The target was the beta sliding clamp.

Target sequence: MKFTIQKDRLVESVQDVLKAVSSRTTIPILTGIKIVASDDGVSFTGSDSDISIESFIPKEEGDKEIVTIEQPGSIVLQARFFSEIVKKLPMATVEIEVQNQYLTIIRSGKAEFNLNGLDADEYPHLPQIEEHHAIQIPTDLLKNLIRQTVFAVSTSETRPILTGVNWKVEQSELLCTATDSHRLALRKAKLDIPEDRSYNVVIPGKSLTELSKILDDNQELVDIVITETQVLFKAKNVLFFSRLLDGNYPDTTSLIPQDSKTEIIVNTKEFLQAIDRASLLAREGRNNVVKLSAKPAESIEISSNSPEIGKVVEAIVADQIEGEELNISFSPKYMLDALKVLEGAEIRVSFTGAMRPFLIRTPNDETIVQLILPVRTY

Starting minibinder sequence: MTRLEKLEKRVKKLIKESGGDSRLKMLLFLVKVLRQNIKPGTPAYEELLDYIEEEVDEYEEEVKKQ

A model of the two together, with the target as the first chain:
């Protein structure tokens, strides 16, 4: 194998596929990146068996030559060393040549690195997925769907199905749901697909997190193919494969309260900052709890009391405080997580009682709901 | 009846008595997660089952105090 490639494109592709490479693998060859040079261009592959990413660089884009292939072939190089070397190469072009016994020479200007490689034939093959019946979602919408849900997954491996985001497609609508049993994030989006197509799958939170890191900030379409066991995301020159979690994600729609006893409308930034200030003492104390007091037609009070450290009390001006007087305690972490992903200048918070879950929404936006269970104080 | 079946009946009864308490509905959601996804007899099964029971016990204690 021998080819010459533009350094910036090499670095970009290596960084993308590196997202799939894990230092904690039981399959030694997966610590590497597979490189394949063919008559059409060069592909790079990283995998941890659950996530696989392939990036393809064509020989030309428009009139610009990107890769010159002198000899087709393949190699696997250790991802940690290869990725660090390519970032530090001095010139705009890089030559990569595989010699006998997988010795690989990487040249740029007067710099030359020699790496021992592995036989690429031992690298596991990518899943074969037919690209028929793809769902298409704008990249910026997909990134928002991920950002607004994935944080709420469980980190507990004793509840594997809750470590992923439930993607349910019915009647041309995608419903994304994530919960760890203490809070829940829900996000809806309309899809341009036939109404009779349906899906109900669970995508690992880790997969969505890594996917979001490689997606550009644009409105180009991402092709999404869902099978019984895997999902493929196709964006730019990248194929992103993820295994689906096994199991059944129970219905969450009945968890959302239909009515409320107390509602407030507040400035998002001011509310977030007040919770953040109160959280300082909550984190240093053992309770990790913030209290909200709402008195209709008067004020909202945010407080935290850590007997060994001190207390904070802050009054907040609300645009509306309606319904019954309320005192409720909650995790500042869960509240801050929810507030950080809401994009409106104002938020609506709806309560059904001091010991019952409450909802956080953007006014006039029915596509996103955040639910938090209060913390019990005895 | 199994320990899980007893717990599910207990949670459903409490939901009905409370007029649809949302915290209890979340606990019922966890009962469904346990039944549908976790193999009986594993440490993960027992851990989640114990957690749900403890949360239900705490709920009932709180209601008695009020």
């Amino acid at each position: 194998m021998k080819f010459t490639i533009q350094k910036d494109r090499l670095v970009e592709s290596v960084q993308d596929v590196l997202k799939a490479v894990s230092s904690r693998t039981t399959i030694p060859i997966l610590t590497g990146i597979k490189i394949v040079a063919s008559d059409d261009g060069v592909s790079f592959t990283g995998s941890d068996s659950d996530i696989s990413i392939e990036s393809f660089i064509p020989k030309e884009e428009g009139d610009k030559e990107i890769v010159t292939i002198e000899q087709p072939g393949s190699i696997v190089l250790q991802a940690r060393f290869f990725s660090e070397i390519v970032k530090k190469l001095p010139m705009a072009t890089v030559e990569i040549e595989v010699q006998n016994q997988y010795l690989t020479i990487i040249r740029s200007g007067k710099a030359e690195f020699n790496l021992n490689g592995l036989d690429a034939d031992e690298y596991p093959h990518l899943p074969q997925i037919e690209e028929h019946h793809a769902i298409q979602i704008p990249t910026d919408l997909l990134k928002n769907l991920i950002r607004q849900t994935v944080f709420a997954v469980s980190t507990s491996e004793t509840r594997p199905i809750l470590t992923g985001v439930n993607w349910k497609v019915e009647q041309s609508e995608l419903l994304c749901t994530a919960t760890d049993s203490h809070r829940l994030a829900l996000r809806k989006a309309k899809l341009d697909i036939p109404e009779d197509r349906s899906y109900n799958v669970v995508i690992p939170g880790k997969s969505l997190t890594e996917l979001s890191k490689i997606l550009d900030d644009n409105q180009e379409l991402v092709d999404i193919v869902i099978t019984e066991t895997q999902v493929l995301f196709k964006a730019k020159n990248v194929l992103f494969f993820s295994r689906l979690l096994d199991g059944n994600y129970p219905d969450t729609t009945s968890l959302i309260p239909q009515d409320s006893k107390t509602e407030i409308i507040v400035n998002t930034k001011e509310f977030l900052q007040a919770i953040d200030r109160a959280s300082l003492l909550a984190r240093e104390g053992r309770n990790n709890v913030v209290k909200l007091s709402a008195k209709p037609a008067e004020s909202i009070e945010i407080s935290s009391n850590s007997p060994e450290i001190g207390k904070v009390v802050e009054a907040i001006v609300a645009d509306q405080i309606e319904g019954e007087e309320l005192n409720i305690s909650f995790s500042p972490k869960y509240m801050l997580d929810a507030l950080k992903v809401l994009e409106g200048a104002e938020i609506r918070v709806s309560f059904t009682g001091a010991m019952r879950p409450f909802l956080i929404r953007t006014p006039n936006d029915e596509t996103i709901v955040q639910l938090i269970l209060p913390v019990r104080t005895y | 009846m199994t320990r899980l079946e007893k717990l599910e009946k207990r949670v459903k009864k409490l939901i009905k008595e409370s007029g649809g308490d949302s915290r209890l509905k979340m606990l019922l959601f966890l009962v469904k997660v346990l039944r549908q996804n976790i193999k009986p007899g594993t440490p993960a099964y027992e851990e989640l089952l114990d957690y749900i029971e403890e949360e239900v016990d705490e709920y009932e204690e709180e209601v008695k105090k009020q």

All structures and outcomes here were computed, with interfaces scored by a prediction model, and none was confirmed by experiment.

## Mutant 1: R23D and K32L

Making R23D and K32L in helix 2 of the binder brought a large predicted loss. Binder Arg23 had sat near the like charge of target Arg376, while binder Lys32 had rested against target Pro250. An aspartate might have been expected to relieve the repulsion, but the model could not place the mutant reliably, leaving no new contacts to explain the loss or pin it on either mutation. The starting sequence remained the working design.

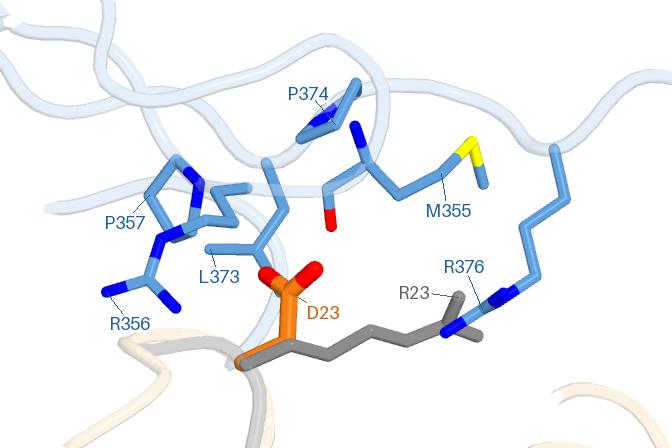
R23D, overlaid on the earlier pose, with the old side chain gray, the new one orange and target residues, including Met355 and Arg376, blue. Throughout, dashed lines are the polar contacts of just the one model drawn; the text counts only contacts that most of the models share.

## Mutant 2: Y51H and K65E

With Y51H and K65E, both in helix 3, the mutant was superior by the score. Binder Tyr51 had grazed target Arg159 and His182, and the smaller histidine brushed only Arg159. Binder position 65 made no lasting target contact as lysine or glutamate. These marginal contacts did not explain the gain or show which mutation was responsible. Both were carried into the working design.

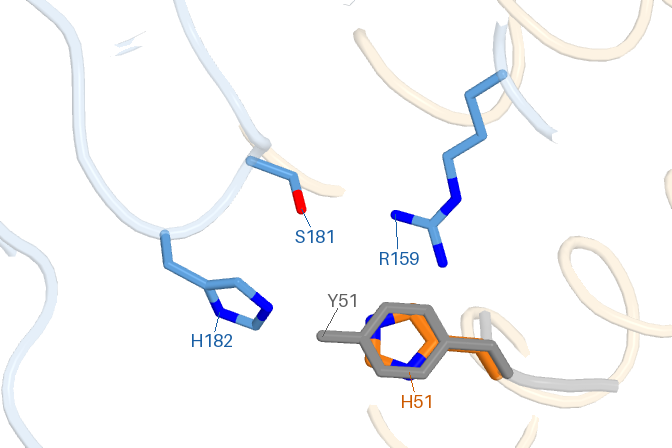
Y51H beside target Arg159, Ser181 and His182.

## Mutant 3: M26I and L48Q

M26I in helix 2 and L48Q in helix 3 made the design less likely to bind, by the model. Binder Met26 had lain against target Ser181, Leu255 and Leu373, and the shorter, branched isoleucine no longer reached Ser181. Binder Gln48 kept the leucine's contact with target Arg159 and added a hydrogen bond to the backbone of target Thr158. Meanwhile, binder Ala44 lost target Thr158, and binder Leu30 picked up target Arg159. A poorer fit at position 26 was plausible, though either mutation could have been the cause. Neither was kept.

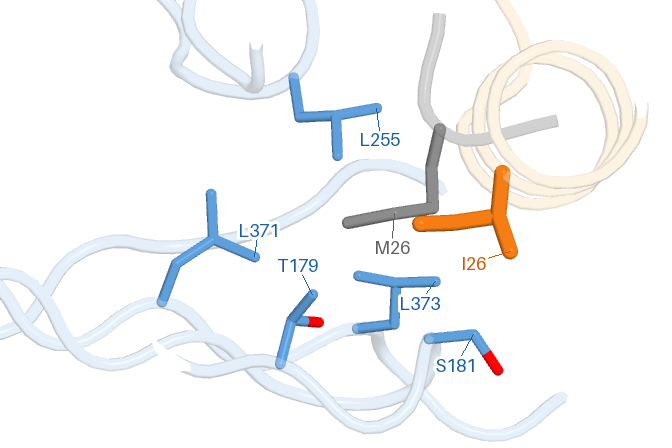
M26I among target Ser181, Leu255 and Leu373.

## Mutant 4: S22G

S22G, near the start of helix 2, gave a predicted gain. Binder Ser22 had pressed against target Pro357, which glycine only skimmed, but new contacts appeared nearby. Binder Ser18 in helix 1 formed a backbone hydrogen bond with target Arg356, and binder Arg23 settled against target Met355 and hydrogen-bonded to its backbone. Removing the side chain may have let this stretch of binder fit the target loop more closely. The mutation joined the working design.

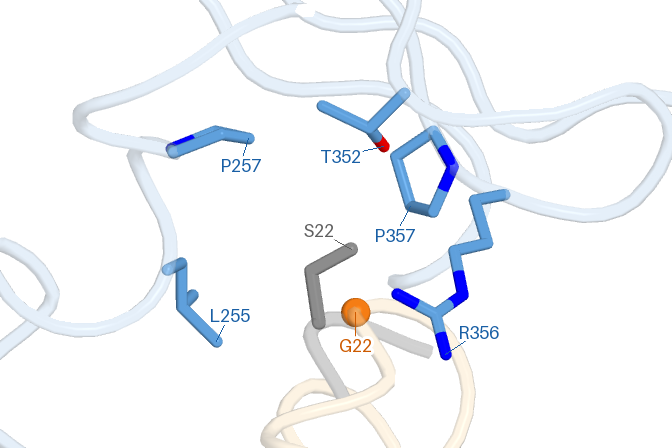
S22G near target Arg356 and Pro357.

## Mutant 5: E62M

The helix 3 mutation E62M left the score essentially unchanged. Binder Glu62 had formed a salt bridge with target Arg376. Methionine gave up the charge pairing but still lay along that arginine and also reached target Met355. Binder Glu55 lost its own bridge to the arginine, while binder Arg23 and Glu58 gained hydrogen bonds involving backbone atoms. The trades appeared to cancel, and the working design kept Glu62.

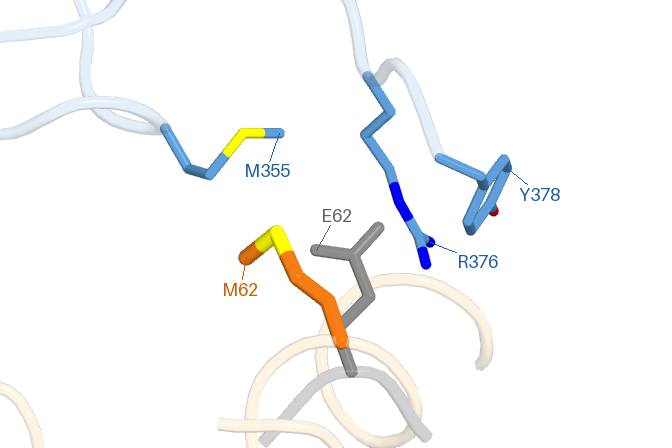
E62M with target Met355, Arg376 and Tyr378.

## Mutant 6: M26L and F29H

The mutant carrying M26L and F29H in helix 2 was far inferior by the score. Binder Phe29 had occupied a largely nonpolar pocket formed by target Leu162, Thr179, Tyr249, Pro250, Thr252 and Leu255, with binder Met26 filling the adjoining patch. No dependable binding position emerged for the mutant. Histidine is smaller and more polar than phenylalanine and probably suited the pocket poorly, although the leucine may also have contributed. The pair was discarded.

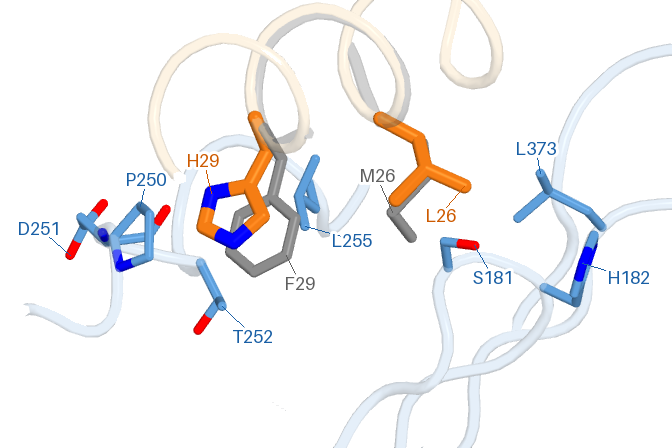
F29H and M26L, overlaid on the earlier pose, with target Ser181, Pro250, Leu255 and Leu373.

## Mutant 7: E55M and E62M

Combining E55M and E62M in helix 3 produced neither a predicted gain nor a loss. Both binder glutamates had been salt-bridged to target Arg376. Binder Met55 made no persistent target contact, whereas binder Met62 leaned on target Met355 and Arg376. Among other shifts, binder Glu65 formed a new bridge to the arginine, suggesting that acidic residues along this helix could stand in for one another. The working design stayed as it was.

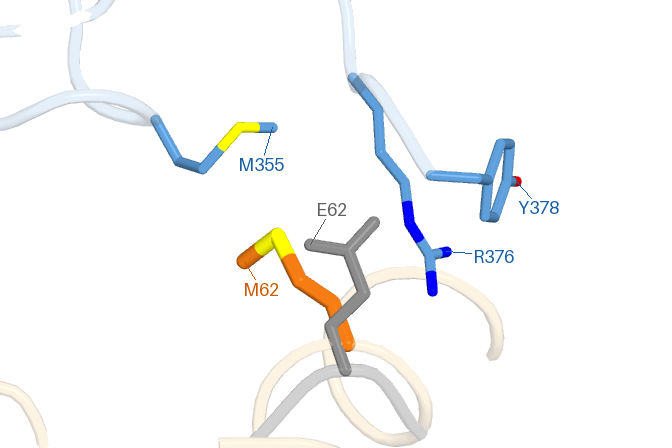
E62M in the double mutant, with target Met355, Arg376 and Tyr378.

## Mutant 8: M26F and K32V

After M26F and K32V in helix 2, the design was much less likely to bind, by the model. Binder Phe26 kept the methionine's partners and added target Leu184 and Leu371, and binder Val32 still met target Pro250. Farther away, however, binder Ser18 lost its hydrogen bond with target Arg356, and binder Glu55 its salt bridge with target Arg376. The rigid ring may have shifted the binder, or valine, a poor helix former, may have been a bad substitute for lysine. Wider hydrophobic contact was no guarantee of a better score, and both mutations were dropped.

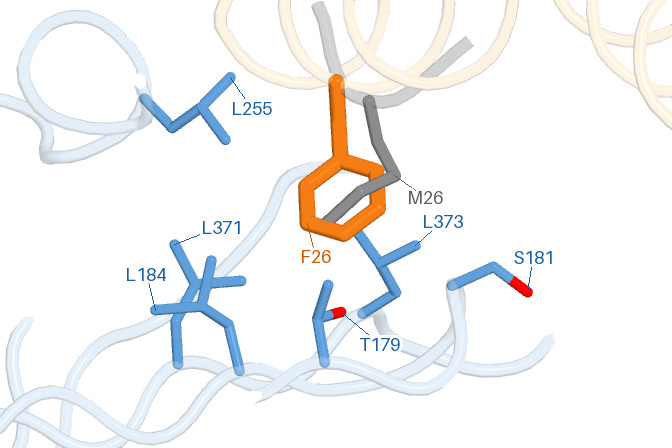
M26F among target Ser181, Leu184, Leu255, Leu371 and Leu373.

## Mutant 9: D21N

D21N, in the loop before helix 2, scored about level with the working design. Binder Asp21 had both touched target Arg356 and paired with its charge. Asparagine, similar in shape but neutral, kept the touch without the salt bridge, and binder Arg23 lost its contacts with target Met355. These interactions seemed dispensable in this setting, but the mutation was not adopted.

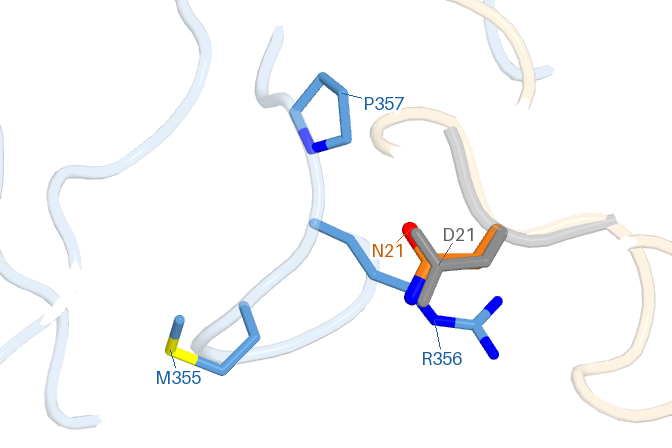
D21N next to target Met355, Arg356 and Pro357.

## Mutant 10: E55M

On its own, E55M made no appreciable difference to predicted binding. The salt bridge from binder Glu55 in helix 3 to target Arg376 disappeared, and methionine found no stable partner on the target. Binder Glu58 stopped resting against that arginine, but binder Arg23 also ceased to crowd it with a like charge, which may have offset the cost. The working design retained Glu55.

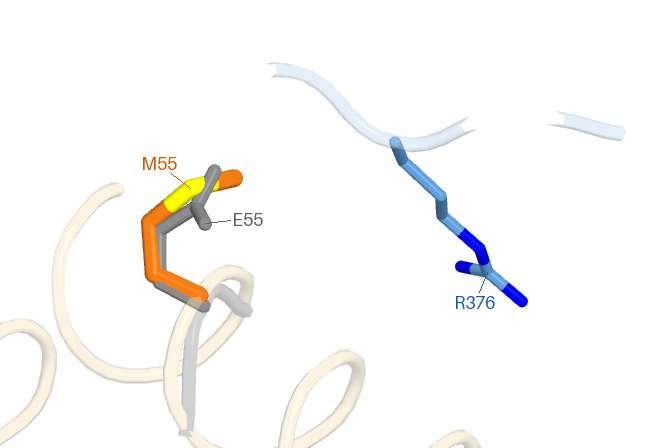
E55M and target Arg376.

## Mutant 11: E58Q

By the model, the helix 3 mutant E58Q was about as likely to bind as the working design. Binder Gln58 stayed against target Arg376 without the glutamate's salt bridge, and binder Asn37 gained a contact with target Asn248. With binder Glu55 and Glu62 still paired to the arginine, the missing charge was probably redundant. The mutation was not carried forward.

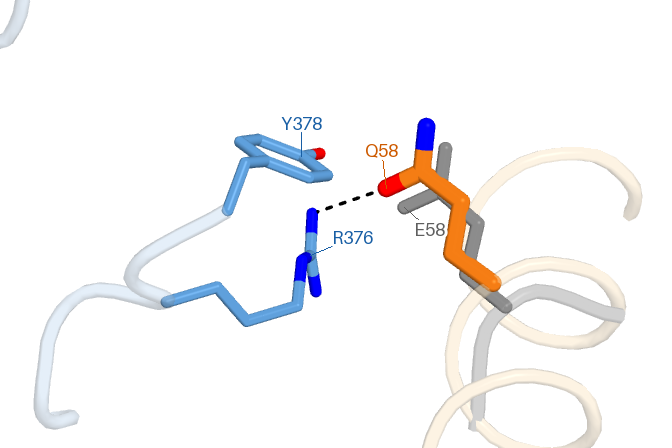
E58Q beside target Arg376 and Tyr378.

## Mutant 12: I38L

I38L, in the loop after helix 2, was neutral by the score. Binder Ile38 had only glanced off target Thr158, and leucine made similarly faint contact with target Thr158 and Pro160. Exchanging nonpolar side chains of equal size at the rim of the interface apparently changed little, and the working design kept isoleucine.

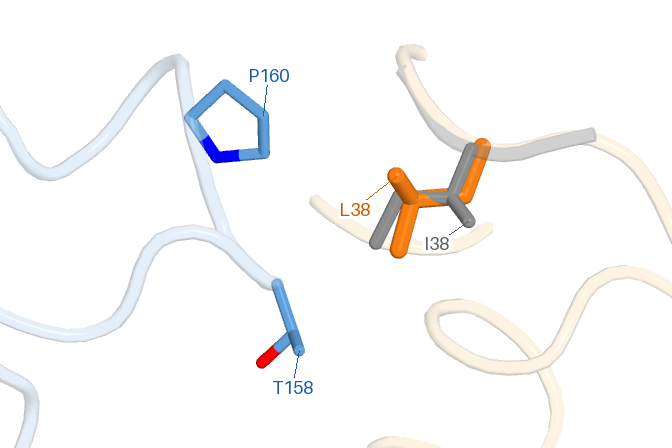
I38L near target Thr158 and Pro160.

## Mutant 13: V63A

Predicted binding held steady with V63A, late in helix 3. Neither valine nor alanine at this binder position engaged the target consistently, which fitted the flat result. The salt bridge between binder Glu55 and target Arg376 was lost, again without evident cost. The working design was unchanged.

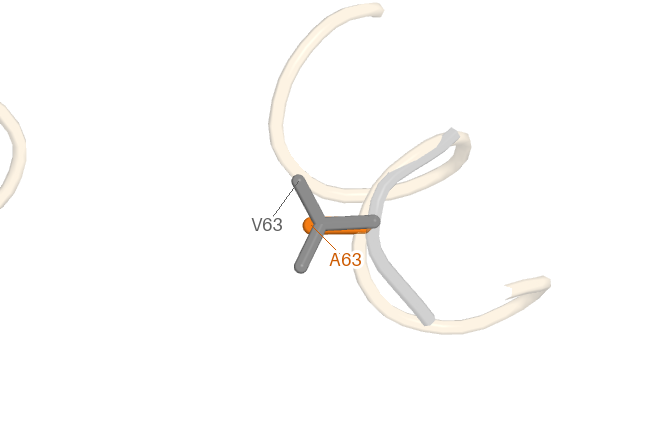
V63A, with no target residue close enough to be drawn.

## Mutant 14: F29Y and E47D

F29Y in helix 2, together with E47D in helix 3, led to a large predicted loss. Binder Phe29 had been lodged among target Leu162, Tyr249, Pro250 and their neighbors, whereas binder Glu47 had scarcely reached target Thr158. The mutant's placement was too uncertain to yield contacts. Tyrosine was the likelier cause, since its hydroxyl would need both room and a hydrogen-bond partner in that pocket, but a cost from aspartate in a helix could not be excluded. Neither mutation was retained.

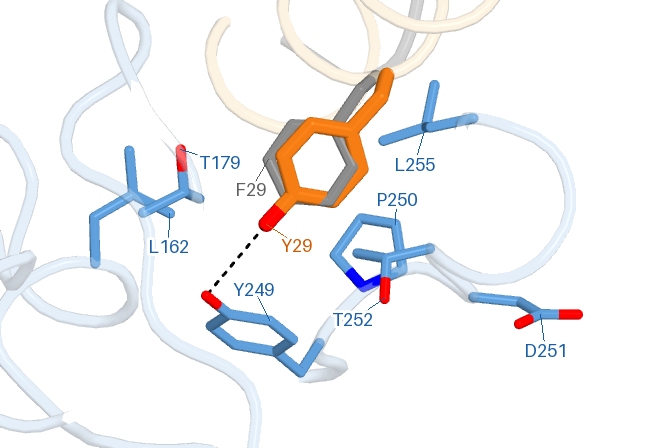
F29Y among target Leu162, Thr179, Tyr249, Pro250 and Leu255.

## Mutant 15: G22E and F29V

G22E and F29V, both in helix 2, gave a mutant far inferior by the score. Binder Val29 still touched target Pro250 and Leu255 but fell short of target Leu162, Thr179, Tyr249 and Thr252. Binder Glu22 met target Pro357 and formed a salt bridge with target Arg356, while binder Ser18 and Asp21 lost their hold on that arginine. An underfilled pocket and renewed bulk at position 22 could both have contributed. The pair was set aside.

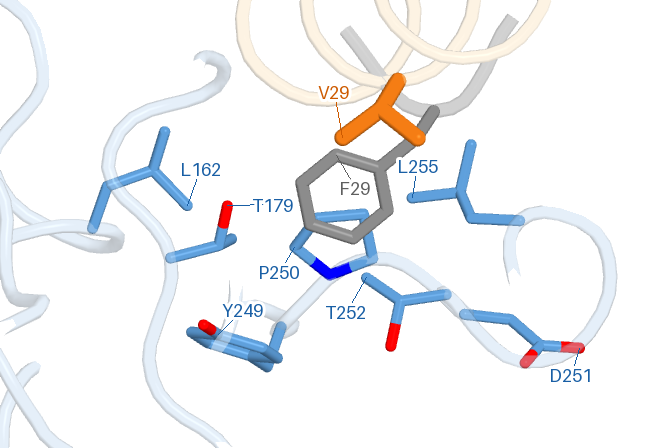
F29V with target Leu162, Thr179, Tyr249, Pro250, Thr252 and Leu255.

## The final design

The best design overall carried S22G, Y51H and K65E. It was far superior to the starting sequence by the score, and its interface was predicted with confidence.

Final sequence: MTRLEKLEKRVKKLIKESGGDGRLKMLLFLVKVLRQNIKPGTPAYEELLDHIEEEVDEYEEEVKEQ

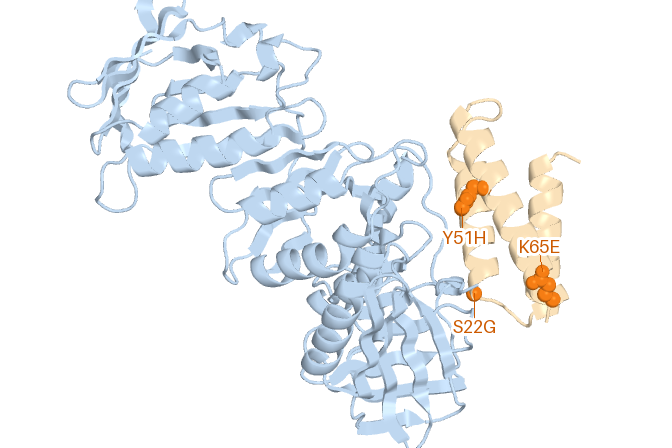
The whole final complex, with the target pale blue, the binder pale orange and the side chains that differ from the start as orange spheres.

## What the predictions favored

The predictions favored a nonpolar face on binder helix 2. Phenylalanine at position 29 filled the pocket around target Leu162, Tyr249 and Pro250, and a flexible methionine at position 26 spanned target Ser181, Leu255 and Leu373. Binder Leu30, Lys32 and Val33 extended this surface, and binder Asn37 hydrogen-bonded to the backbone of target Asn248.

Beside the target loop from Met355 to Pro357, the model preferred glycine at binder position 22, the only gain traced to a single mutation. Binder His51 and Glu65 were favored as a pair, for unclear reasons. Acidic residues on binder helix 3 complemented target Arg376, yet no individual salt bridge from binder Glu55, Glu58 or Glu62 appeared essential, nor did the one from binder Asp21 to target Arg356. Binder positions 38 and 63 tolerated modest nonpolar swaps.

The changes to avoid, by these predictions, lay mainly on binder helix 2: a smaller or more polar side chain at 29, a branched or aromatic one at 26, a nonpolar replacement for Lys32, and charge reversal at Arg23. Each was tested only alongside another mutation, so its individual cost remained uncertain, but every mutant that altered binder Met26 or Phe29 was a predicted loss.